Mutations in an antibody Fv directed at a HigA family antidote protein

The binder covered a largely helical surface, with aromatic and aliphatic side chains set among charged ones, on the HigA family addiction module antidote protein from Verrucomicrobiales. All structures and binding effects were computed rather than measured.

Target: MNTRTKKKQTAALTPAHPGEILLKEFLEPAGISQARLSQATGLTVSRINDLVKGRRGITPDSAIRLGAAFGISPGFWLNLQADYDTRMAMLENGREYSAITKMPELAAAA

Starting design: VH: QVQLVQSGAEVKKPGASVKVSCKASGYDFTSYNMHWVRQAPGQGLEWMGYIYPEPGIAKYNEKFRGKATMTSDTSASTAYMELSSLRSDDTAVYYCARRPLQGFSLDYWGQGTTVTVSS VL: DIVMTQSPSTLSASVGDRVTITCKASQDIHNLLAWYQQKPGKAPKLLISDANRLQSGVPSRFSGSGSGTEFTLTISSLQPDDFATYFCQQSLSLLWTFGQGTKLEIK

This is the structural model for those sequences.
């Protein structure tokens, strides 16, 4: 497998960062600038830029603010973040997680 | 209590289109992604993609890009999948299925909609 | 694409038998594997997620094991209700794929 094929295969295994969803599915289609979103949400332009660039994650605060601005549940943003974090953890540490077994204390007879 | 009820069987001619519905009840429809899976006669299961219902954002298995269009109506708690330019090899049972909030599996399934394409 | 290969394709067994079904992945999928049961004319039913996590309401005679590239579904004492087709499914990649199925028939 060549380097390009390997890189494309790896990229297909990672979900889009929530900031990419914000940029590609919300801001770009509606023509909304980061400055405009900052004004609407009260999030700083720096925080929005970090989110869009994938340097910062969704928090409950940003989920509520974005949800209000776009008229959708904060849960949408929180679930995107949880999915991203879980998938990334599995990609980085999955072998370690696979070694964890159910605690024998939970099999104790009554 | 979670139920996914799909529209009835369809018989179509090649070149037509069909729109399958999946009405959800017993949970907050907008909080869960809805997936679509097909099963050709006597065959296994093939994943087609999913939709985030509230924003209406769909993600597709590349094989079905241009063939399938996934939409939702949040006021009716209903997901839709439209198949265009039907061919005989589109004959299959089409399922909607819900993904749980913190999982990567499909925990509740609709009963399936049989689409038959014959000349 | 991650190819999921099940074996055997068909399995004949009697009530009371211990049955195992194998699912192999074409690459390491860690524990991101689910098992489904499908009876004729019915939708699939989720049995096991994350390789070994039994779904609520699924009888304890069902168990899952494995990690990496090889996984098994075990039925410890086969019941009449268990004759069905079983599918594994990986969710490591964004393109979810299923195994081809294992039909469990009454002997």
């Amino acid at each position: 497998m060549n380097t390009r094929t390997k890189k494309k295969q790896t990229a297909a295994l990672t979900p889009a960062h929530p900031g990419e969803i914000l940029l590609k599915e919300f801001l770009e289609p509606a023509g909304i600038s980061q400055a405009r979103l900052s004004q609407a949400t009260g999030l700083t332009v720096s925080r929005i830029n970090d989110l869009v660039k994938g340097r910062r994650g969704i928090t409950p605060d940003s989920a509520i603010r974005l949800g209000a601005a776009f008229g959708i549940s904060p849960g949408f943003w929180l679930n995107l973040q949880a999915d991203y974090d879980t998938r990334m953890a599995m990609l980085e540490n999955g072998r370690e997680y696979s070694a964890i077994t159910k605690m024998p204390e939970l099999a104790a007879a009554a | 209590q979670v139920q996914l009820v799909q529209s009835g069987a369809e018989v179509k001619k090649p070149g037509a289109s069909v729109k399958v519905s999946c009405k959800a009840s017993g949970y907050d429809f907008t909080s869960y992604n809805m997936h679509w899976v097909r099963q050709a006669p006597g065959q296994g299961l093939e994943w087609m993609g999913y939709i985030y219902p509230e924003p209406g954002i769909a993600k597709y298995n590349e094989k079905f890009r241009g063939k399938a269009t996934m939409t939702s109506d949040t006021s009716a708690s209903t997901a839709y999948m439209e198949l265009s330019s039907l061919r005989s090899d589109d004959t299959a049972v089409y399922y909607c299925a819900r993904r749980p909030l913190q999982g990567f599996s499909l925990d509740y399934w609709g009963q399936g909609t049989t689409v038959t394409v014959s000349s | 694409d991650i190819v999921m290969t099940q074996s055997p394709s068909t399995l004949s067994a009697s009530v009371g038998d211990r049955v195992t079904i194998t699912c192999k992945a074409s690459q390491d999928i860690h524990n991101l594997l689910a098992w489904y049961q499908q009876k004729p004319g019915k939708a699939p039913k989720l049995l096991i997620s994350d390789a070994n996590r039994l779904q609520s309401g699924v009888p304890s005679r069902f168990s899952g094991s494995g990690s990496g590239t090889e996984f098994t579904l075990t039925i410890s004492s086969l019941q009449p209700d268990d004759f069905a087709t079983y599918f594994c499914q990986q969710s490591l990649s964004l393109l979810w794929t299923f195994g081809q199925g294992t039909k469990l028939e009454i002997k």

Binder residues carry the prefix H: (heavy chain) or L: (light chain), and target residues carry none. Numbering is sequential along each chain. Initially, CDR-H2 lay against Glu25, Phe26, Ile72, Phe76 and Leu80, CDR-H3 met Asp83 and Thr86, and light-chain contacts included Leu13, Arg87 and Met90. Each variant was made from, and compared with, the best design so far. Mutations were kept only where stated.

Variant 1. H:Pro100→Ala, H:Leu101→Tyr, H:Gln102→Ile and L:Asn31→Ser were combined. H:Leu101 had grazed Asn79 and Asp83, L:Asn31 had grazed Met90 and Ser98, and the others had no consistent contact. Predicted binding was improved, and all four mutations were kept. H:Tyr101 packed against and hydrogen-bonded to Asn79, H:Ile102 met Thr86, and light-chain packing shifted around Arg87, Met90 and Leu91. Closer engagement of CDR-H3 plausibly helped, although no mutation was isolated.

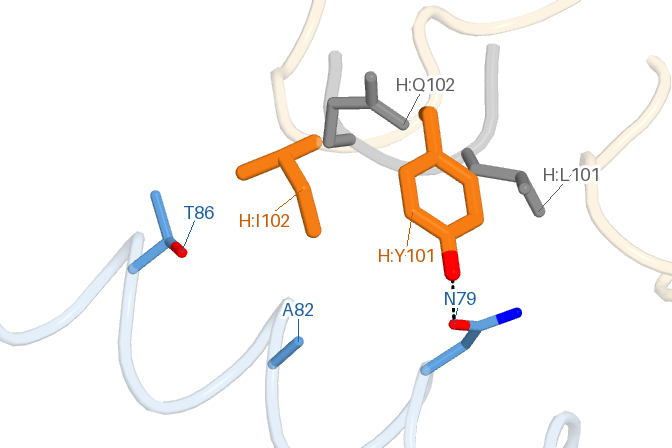
H:Leu101→Tyr and H:Gln102→Ile beside Asn79, Ala82 and Thr86, with old side chains gray, new ones orange and target residues blue. Here and below, any dashes link polar atoms that lie close in one sampled model; the discussion ignores those that don't recur across predictions.

Variant 2. L:Leu32→His altered a CDR-L1 residue that rested on Arg87 and Met90. The predicted loss was large, and no reliable complex was obtained. A polar imidazole probably suited methionine and the aliphatic stem of arginine less well than leucine did.

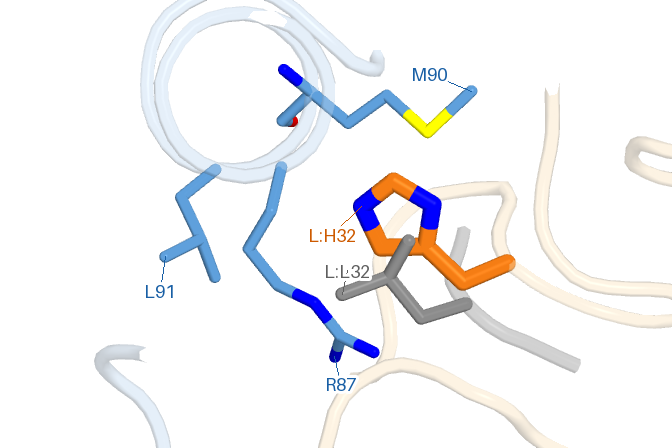
L:Leu32→His beside Arg87, Met90 and Leu91.

Variant 3. L:Ser91→Asp changed a CDR-L3 residue whose backbone hydrogen-bonded to Arg87. The variant came out behind in the prediction. The backbone bond persisted and L:Leu92 gained packing on Leu91, but no salt bridge to Arg87 appeared. The contacts did not explain the loss; partial burial of an unpaired carboxylate was one possibility.

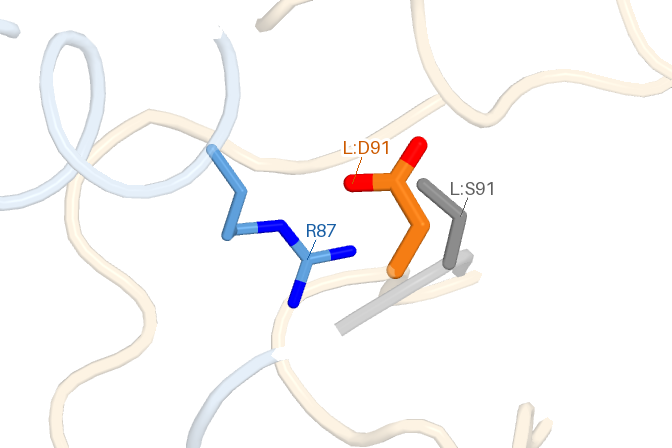
L:Ser91→Asp beside Arg87.

Variant 4. L:Leu32→Phe replaced the leucine lying against Arg87 and Met90. The modelled interface improved, and the mutation was carried forward. L:Phe32 retained both contacts and also reached Leu91, suggesting that a larger nonpolar side chain covered this patch more fully.

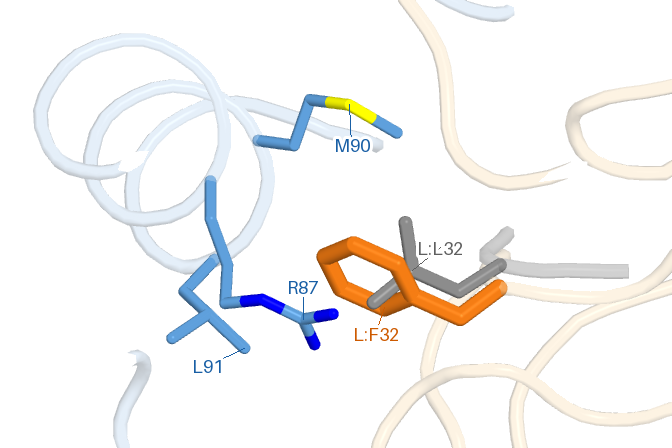
L:Leu32→Phe beside Arg87, Met90 and Leu91.

Variant 5. The mutations were H:Lys59→Glu, H:Phe104→Leu, L:Ser31→Asp and L:Leu92→Asp. H:Lys59 had formed a salt bridge with Glu25, and H:Phe104 had covered Thr86, Arg87 and Met90. L:Ser31 had brushed Ser98, while L:Leu92 had touched Leu13 and bonded through its backbone to Arg87. Predicted binding was greatly reduced, with no dependable placement of the Fv. Repulsion from Glu25 and lost nonpolar packing were both plausible causes.

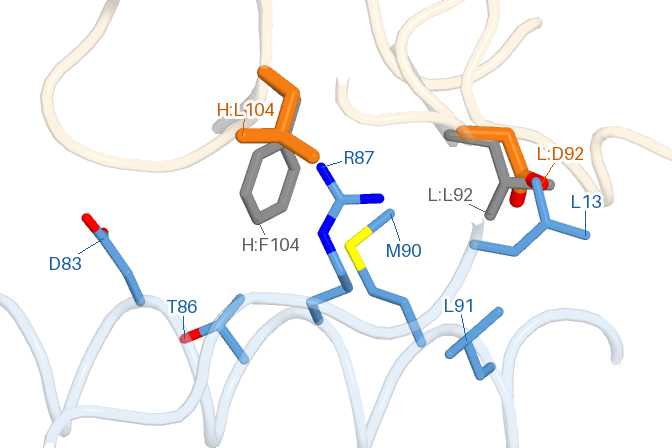
H:Phe104→Leu and L:Leu92→Asp overlaid on the earlier pose, near Leu13, Thr86, Arg87 and Met90.

Variant 6. H:Ile57→His and H:Phe104→Gln accompanied L:Arg53→Thr. H:Ile57 had lain against Glu25 and Phe26, and H:Phe104 against Thr86, Arg87 and Met90; L:Arg53 had hydrogen-bonded to the backbone of Tyr97 and Ile100. The modelled interface deteriorated sharply, leaving the binding geometry uncertain. Making two nonpolar contacts polar and shortening the arginine could each have contributed.

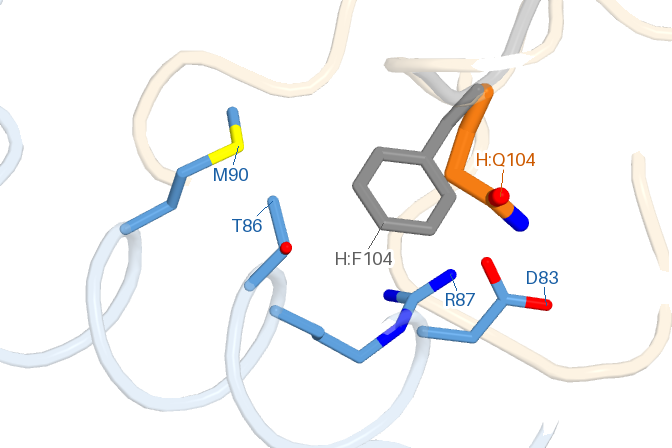
H:Phe104→Gln overlaid on the earlier pose, near Asp83, Thr86, Arg87 and Met90.

Variant 7. H:Tyr101→Arg, H:Phe104→Arg and L:Phe32→Ile replaced the tyrosine at Asn79 and the rings that together covered Thr86, Arg87, Met90 and Leu91. A large predicted loss followed, without a well-defined complex. Aromatic packing was presumably lost, and added positive charge near Arg87 may have compounded the effect.

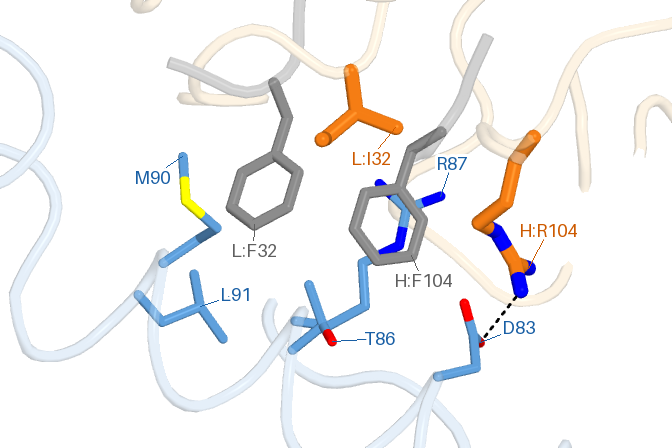
H:Phe104→Arg and L:Phe32→Ile beside Asp83, Thr86, Arg87, Met90 and Leu91.

Variant 8. H:Tyr52→Leu, H:Phe104→Ser, L:Asp50→Asn and L:Ser91→Trp were made together. H:Tyr52 had contacted Phe76 and Leu80, H:Phe104 the helix around Arg87, L:Asp50 Met90, and the L:Ser91 backbone Arg87. This variant fell far behind in the prediction and could not be positioned reliably. Removing two rings may have left gaps, while tryptophan may have crowded Arg87.

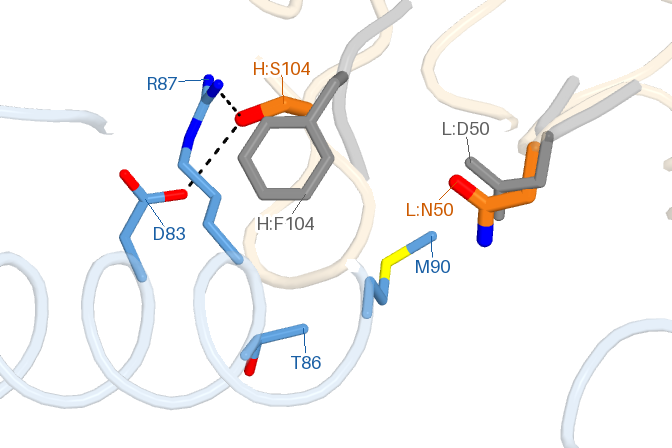
H:Phe104→Ser and L:Asp50→Asn beside Asp83, Thr86, Arg87 and Met90.

Variant 9. This variant carried H:Glu54→Leu, H:Ile102→His, H:Phe104→Gln and L:His30→Trp. H:Glu54 had only skimmed Ile72, Ser73 and Phe76, as H:Ile102 had Thr86, whereas H:Phe104 had packed around Arg87 and L:His30 against Leu91. Predicted binding was much reduced, and no credible arrangement emerged. Every variant replacing H:Phe104 shared this result, which implicated the ring without isolating its effect.

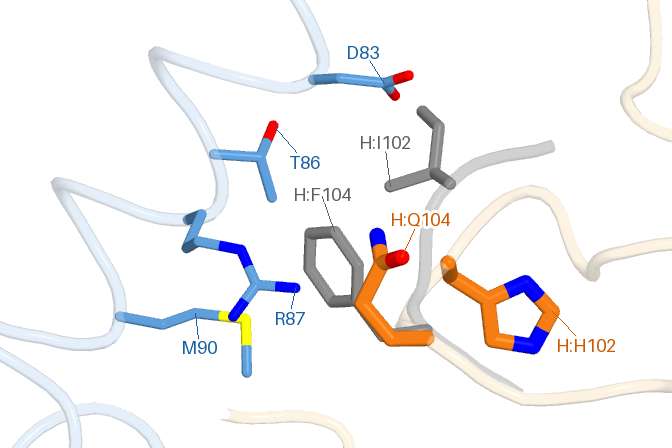
H:Phe104→Gln and H:Ile102→His overlaid on the earlier pose, near Asp83, Thr86, Arg87 and Met90.

Variant 10. H:Tyr52→Ala, L:Arg53→Lys and L:Ser93→Lys affected, respectively, packing on Phe76 and Leu80, bonds to the Tyr97 and Ile100 backbone, and a marginal contact with Leu13. The predicted loss was large, with the complex left undefined. Alanine probably could not cover the same surface as tyrosine, and lysine may not have bridged backbone carbonyls as a guanidinium group can.

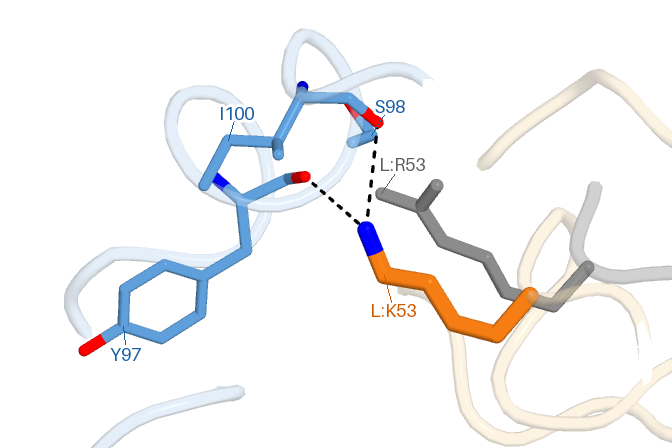
L:Arg53→Lys beside Tyr97, Ser98 and Ile100.

Variant 11. H:Pro55→Leu and H:Ile57→Val were combined with L:Arg53→Thr. The proline had touched Phe26 and Phe76, the isoleucine Glu25 and Phe26, and the arginine the Tyr97 and Ile100 backbone. The modelled interface deteriorated severely, and no trustworthy orientation remained. An altered CDR-H2 fit or loss of the arginine's hydrogen bonds could have been responsible.

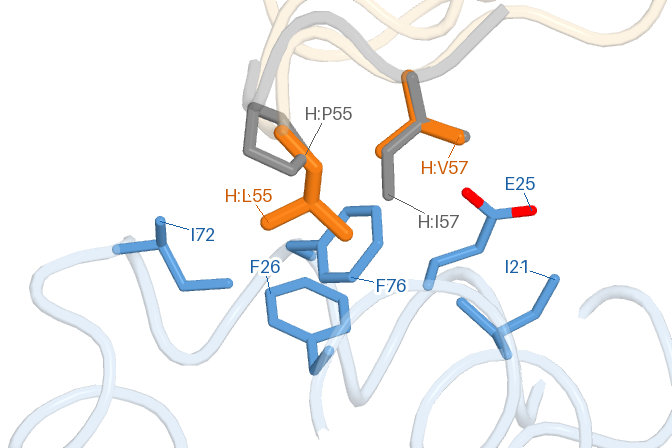
H:Ile57→Val and H:Pro55→Leu overlaid on the earlier pose, near Glu25, Phe26, Ile72 and Phe76.

Variant 12. The mutations were H:Asn33→Asp, L:His30→Phe and L:Phe32→Met. H:Asn33 had lacked a stable contact, L:His30 had met Leu91, and L:Phe32 had spanned Arg87, Met90 and Leu91. Predicted binding was reduced. L:Phe30 reached Met90, Gly94 and Arg95, but L:Met32 retained only Met90, and H:Asp33 lay near the like-charged Asp83. H:Phe104 and L:Asp50 lost their packing on Met90, and L:Asn52 its bond to Ser98. These costs apparently outweighed the additions, which included CDR-L3 contacts with Pro15 and Leu91.

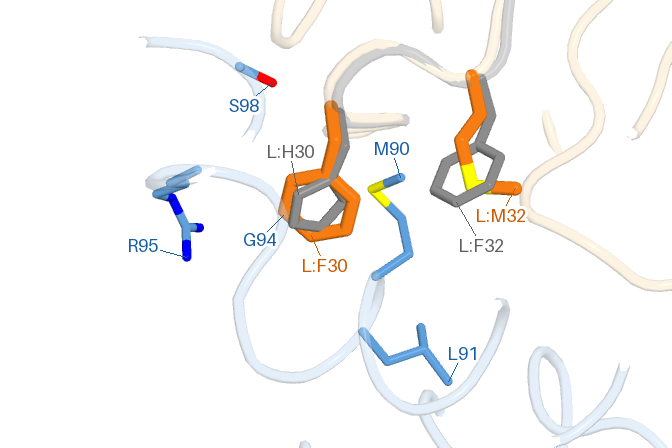
L:His30→Phe and L:Phe32→Met near Met90, Leu91, Gly94 and Arg95, with the old binder overlaid on the new pose.

Variant 13. H:Asp28→Thr changed a CDR-H1 residue with no persistent target contact. Predicted binding was essentially unchanged. Threonine made no contact either, consistent with a position outside the interface.

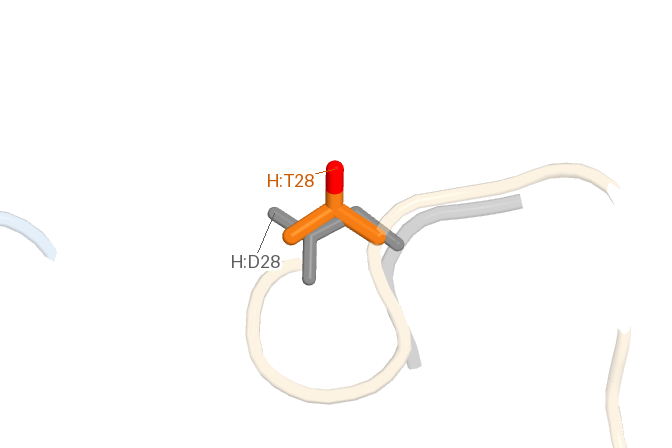
H:Asp28→Thr, with no target residue near enough to draw.

Variant 14. L:Phe32→Asn replaced the ring spanning Arg87, Met90 and Leu91. The variant came out far behind in the prediction, without a convincing bound structure. Together with the histidine result, this suggested that the position needed nonpolar bulk, which a small amide could not supply.

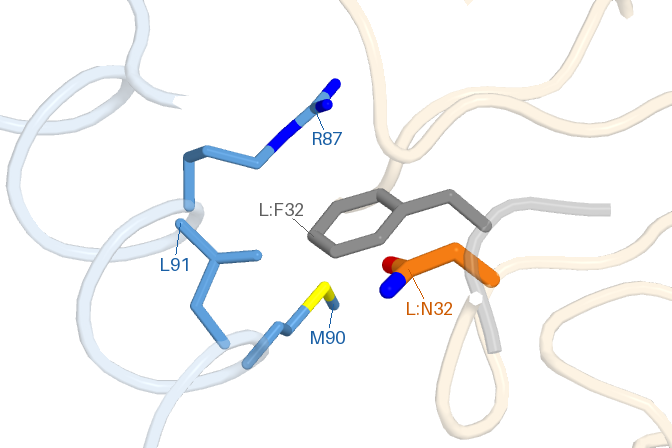
L:Phe32→Asn beside Arg87, Met90 and Leu91.

Variant 15. H:Tyr52→Phe, L:Gln27→Met, L:Asp50→Phe and L:Arg53→Ser were introduced. H:Tyr52 had rested on Phe76 and Leu80, L:Gln27 had grazed Leu13, L:Asp50 had met Met90, and L:Arg53 had bonded to Tyr97 and Ile100. A large predicted loss resulted. Both new phenylalanines preserved the earlier packing and L:Met27 packed against Leu13, but L:Ser53 no longer engaged the target. The missing backbone hydrogen bonds were the most visible explanation, though the other mutations could not be excluded.

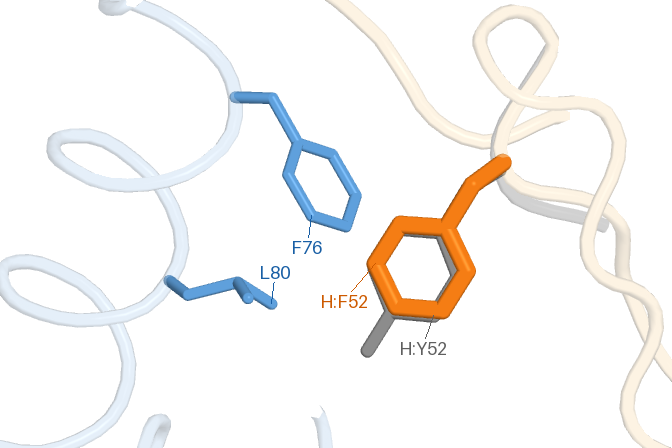
H:Tyr52→Phe beside Phe76 and Leu80.

Variant 16. H:Ile57→Leu, H:Arg99→Asn and L:Asn52→Ser affected, respectively, packing on Glu25 and Phe26, a salt bridge with Asp83, and a hydrogen bond to the Ser98 backbone. The prediction was about level, and the mutations were not kept. Only the Glu25 contact survived among these, while H:Ile102 gained packing on Asn79 and L:Leu94 on Thr14. Either the lost interactions contributed little or the new ones compensated.

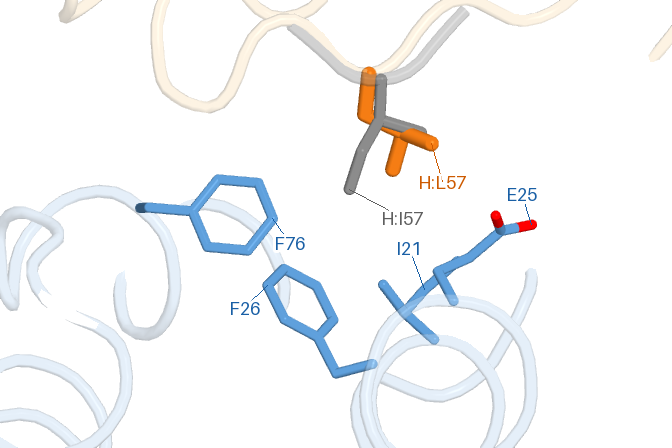
H:Ile57→Leu beside Ile21, Glu25, Phe26 and Phe76.

Variant 17. H:Asp28→Thr, H:Asn33→Asp and H:Pro53→Thr changed residues without consistent target contacts. Predicted binding was improved, and all three were kept. None of the new residues engaged the target, but H:Glu54 gained hydrogen bonds to the side chain and backbone of Ser73, while H:Pro55 lost its packing on Phe26. Replacing the neighbouring proline may have let CDR-H2 settle differently. This remained an inference, since only H:Asp28→Thr had been tested alone.

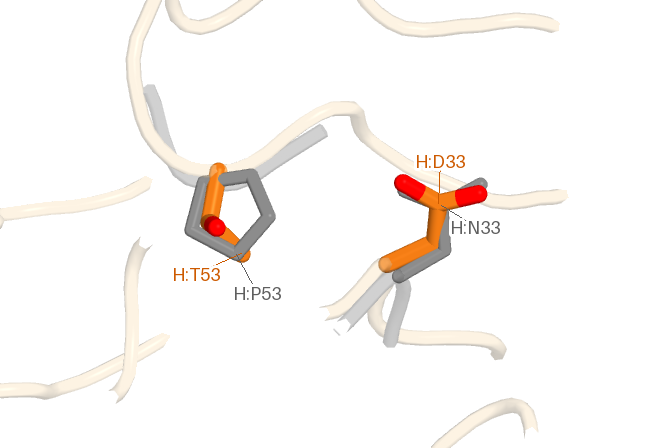
H:Asn33→Asp and H:Pro53→Thr, with no target residue near enough to draw.

Variant 18. H:Ser31→Lys, H:Pro55→Arg and L:Asn52→Thr were combined. The serine had brushed Asn79, the proline had rested on Phe76, and the asparagine had bonded to the Ser98 backbone. Predicted binding was greatly reduced, and the Fv had no reliable position. A long, charged arginine was probably ill suited to the nonpolar surface around Phe76, although the other mutations may have contributed.

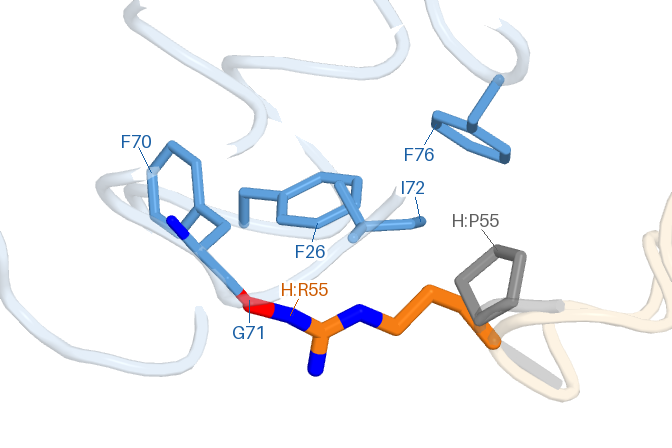
H:Pro55→Arg beside Phe26, Phe70, Ile72 and Phe76.

Variant 17, which also carried the mutations of variants 1 and 4, was the best overall. It came out far ahead of the starting design in the prediction, with a confidently modelled interface.

Final design: VH: QVQLVQSGAEVKKPGASVKVSCKASGYTFTSYDMHWVRQAPGQGLEWMGYIYTEPGIAKYNEKFRGKATMTSDTSASTAYMELSSLRSDDTAVYYCARRAYIGFSLDYWGQGTTVTVSS VL: DIVMTQSPSTLSASVGDRVTITCKASQDIHSFLAWYQQKPGKAPKLLISDANRLQSGVPSRFSGSGSGTEFTLTISSLQPDDFATYFCQQSLSLLWTFGQGTKLEIK

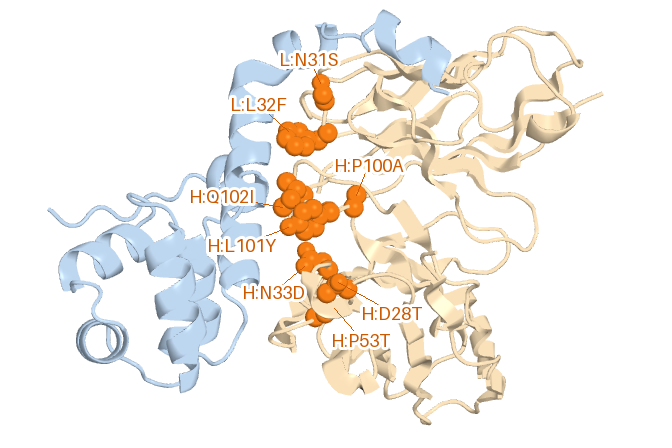
The final complex, with the target pale blue, the binder pale orange and side chains that differ from the start as orange spheres.

The predictions favored aromatic coverage of the target helix from Phe76 to Leu91. The clearest evidence was at L:32, where phenylalanine surpassed leucine against Arg87, Met90 and Leu91. Combined mutations gave less direct support for H:Phe104 on Thr86, Arg87 and Met90, H:Tyr101 on Asn79, and H:Tyr52 on Phe76 and Leu80. Beside these rings, the favored design kept nonpolar H:Pro55 and H:Ile57 against Phe76 and Phe26.

Around this core, the predictions favored polar partners: L:Arg53 for the Tyr97 and Ile100 backbone, H:Glu54 for Ser73 and H:Lys59 for Glu25, although none was tested singly. The H:Arg99 salt bridge with Asp83 appeared more dispensable. The predictions disfavored polar residues at L:32, aspartate at L:91, and every combination that replaced H:Tyr52, H:Pro55, H:Phe104 or L:Arg53.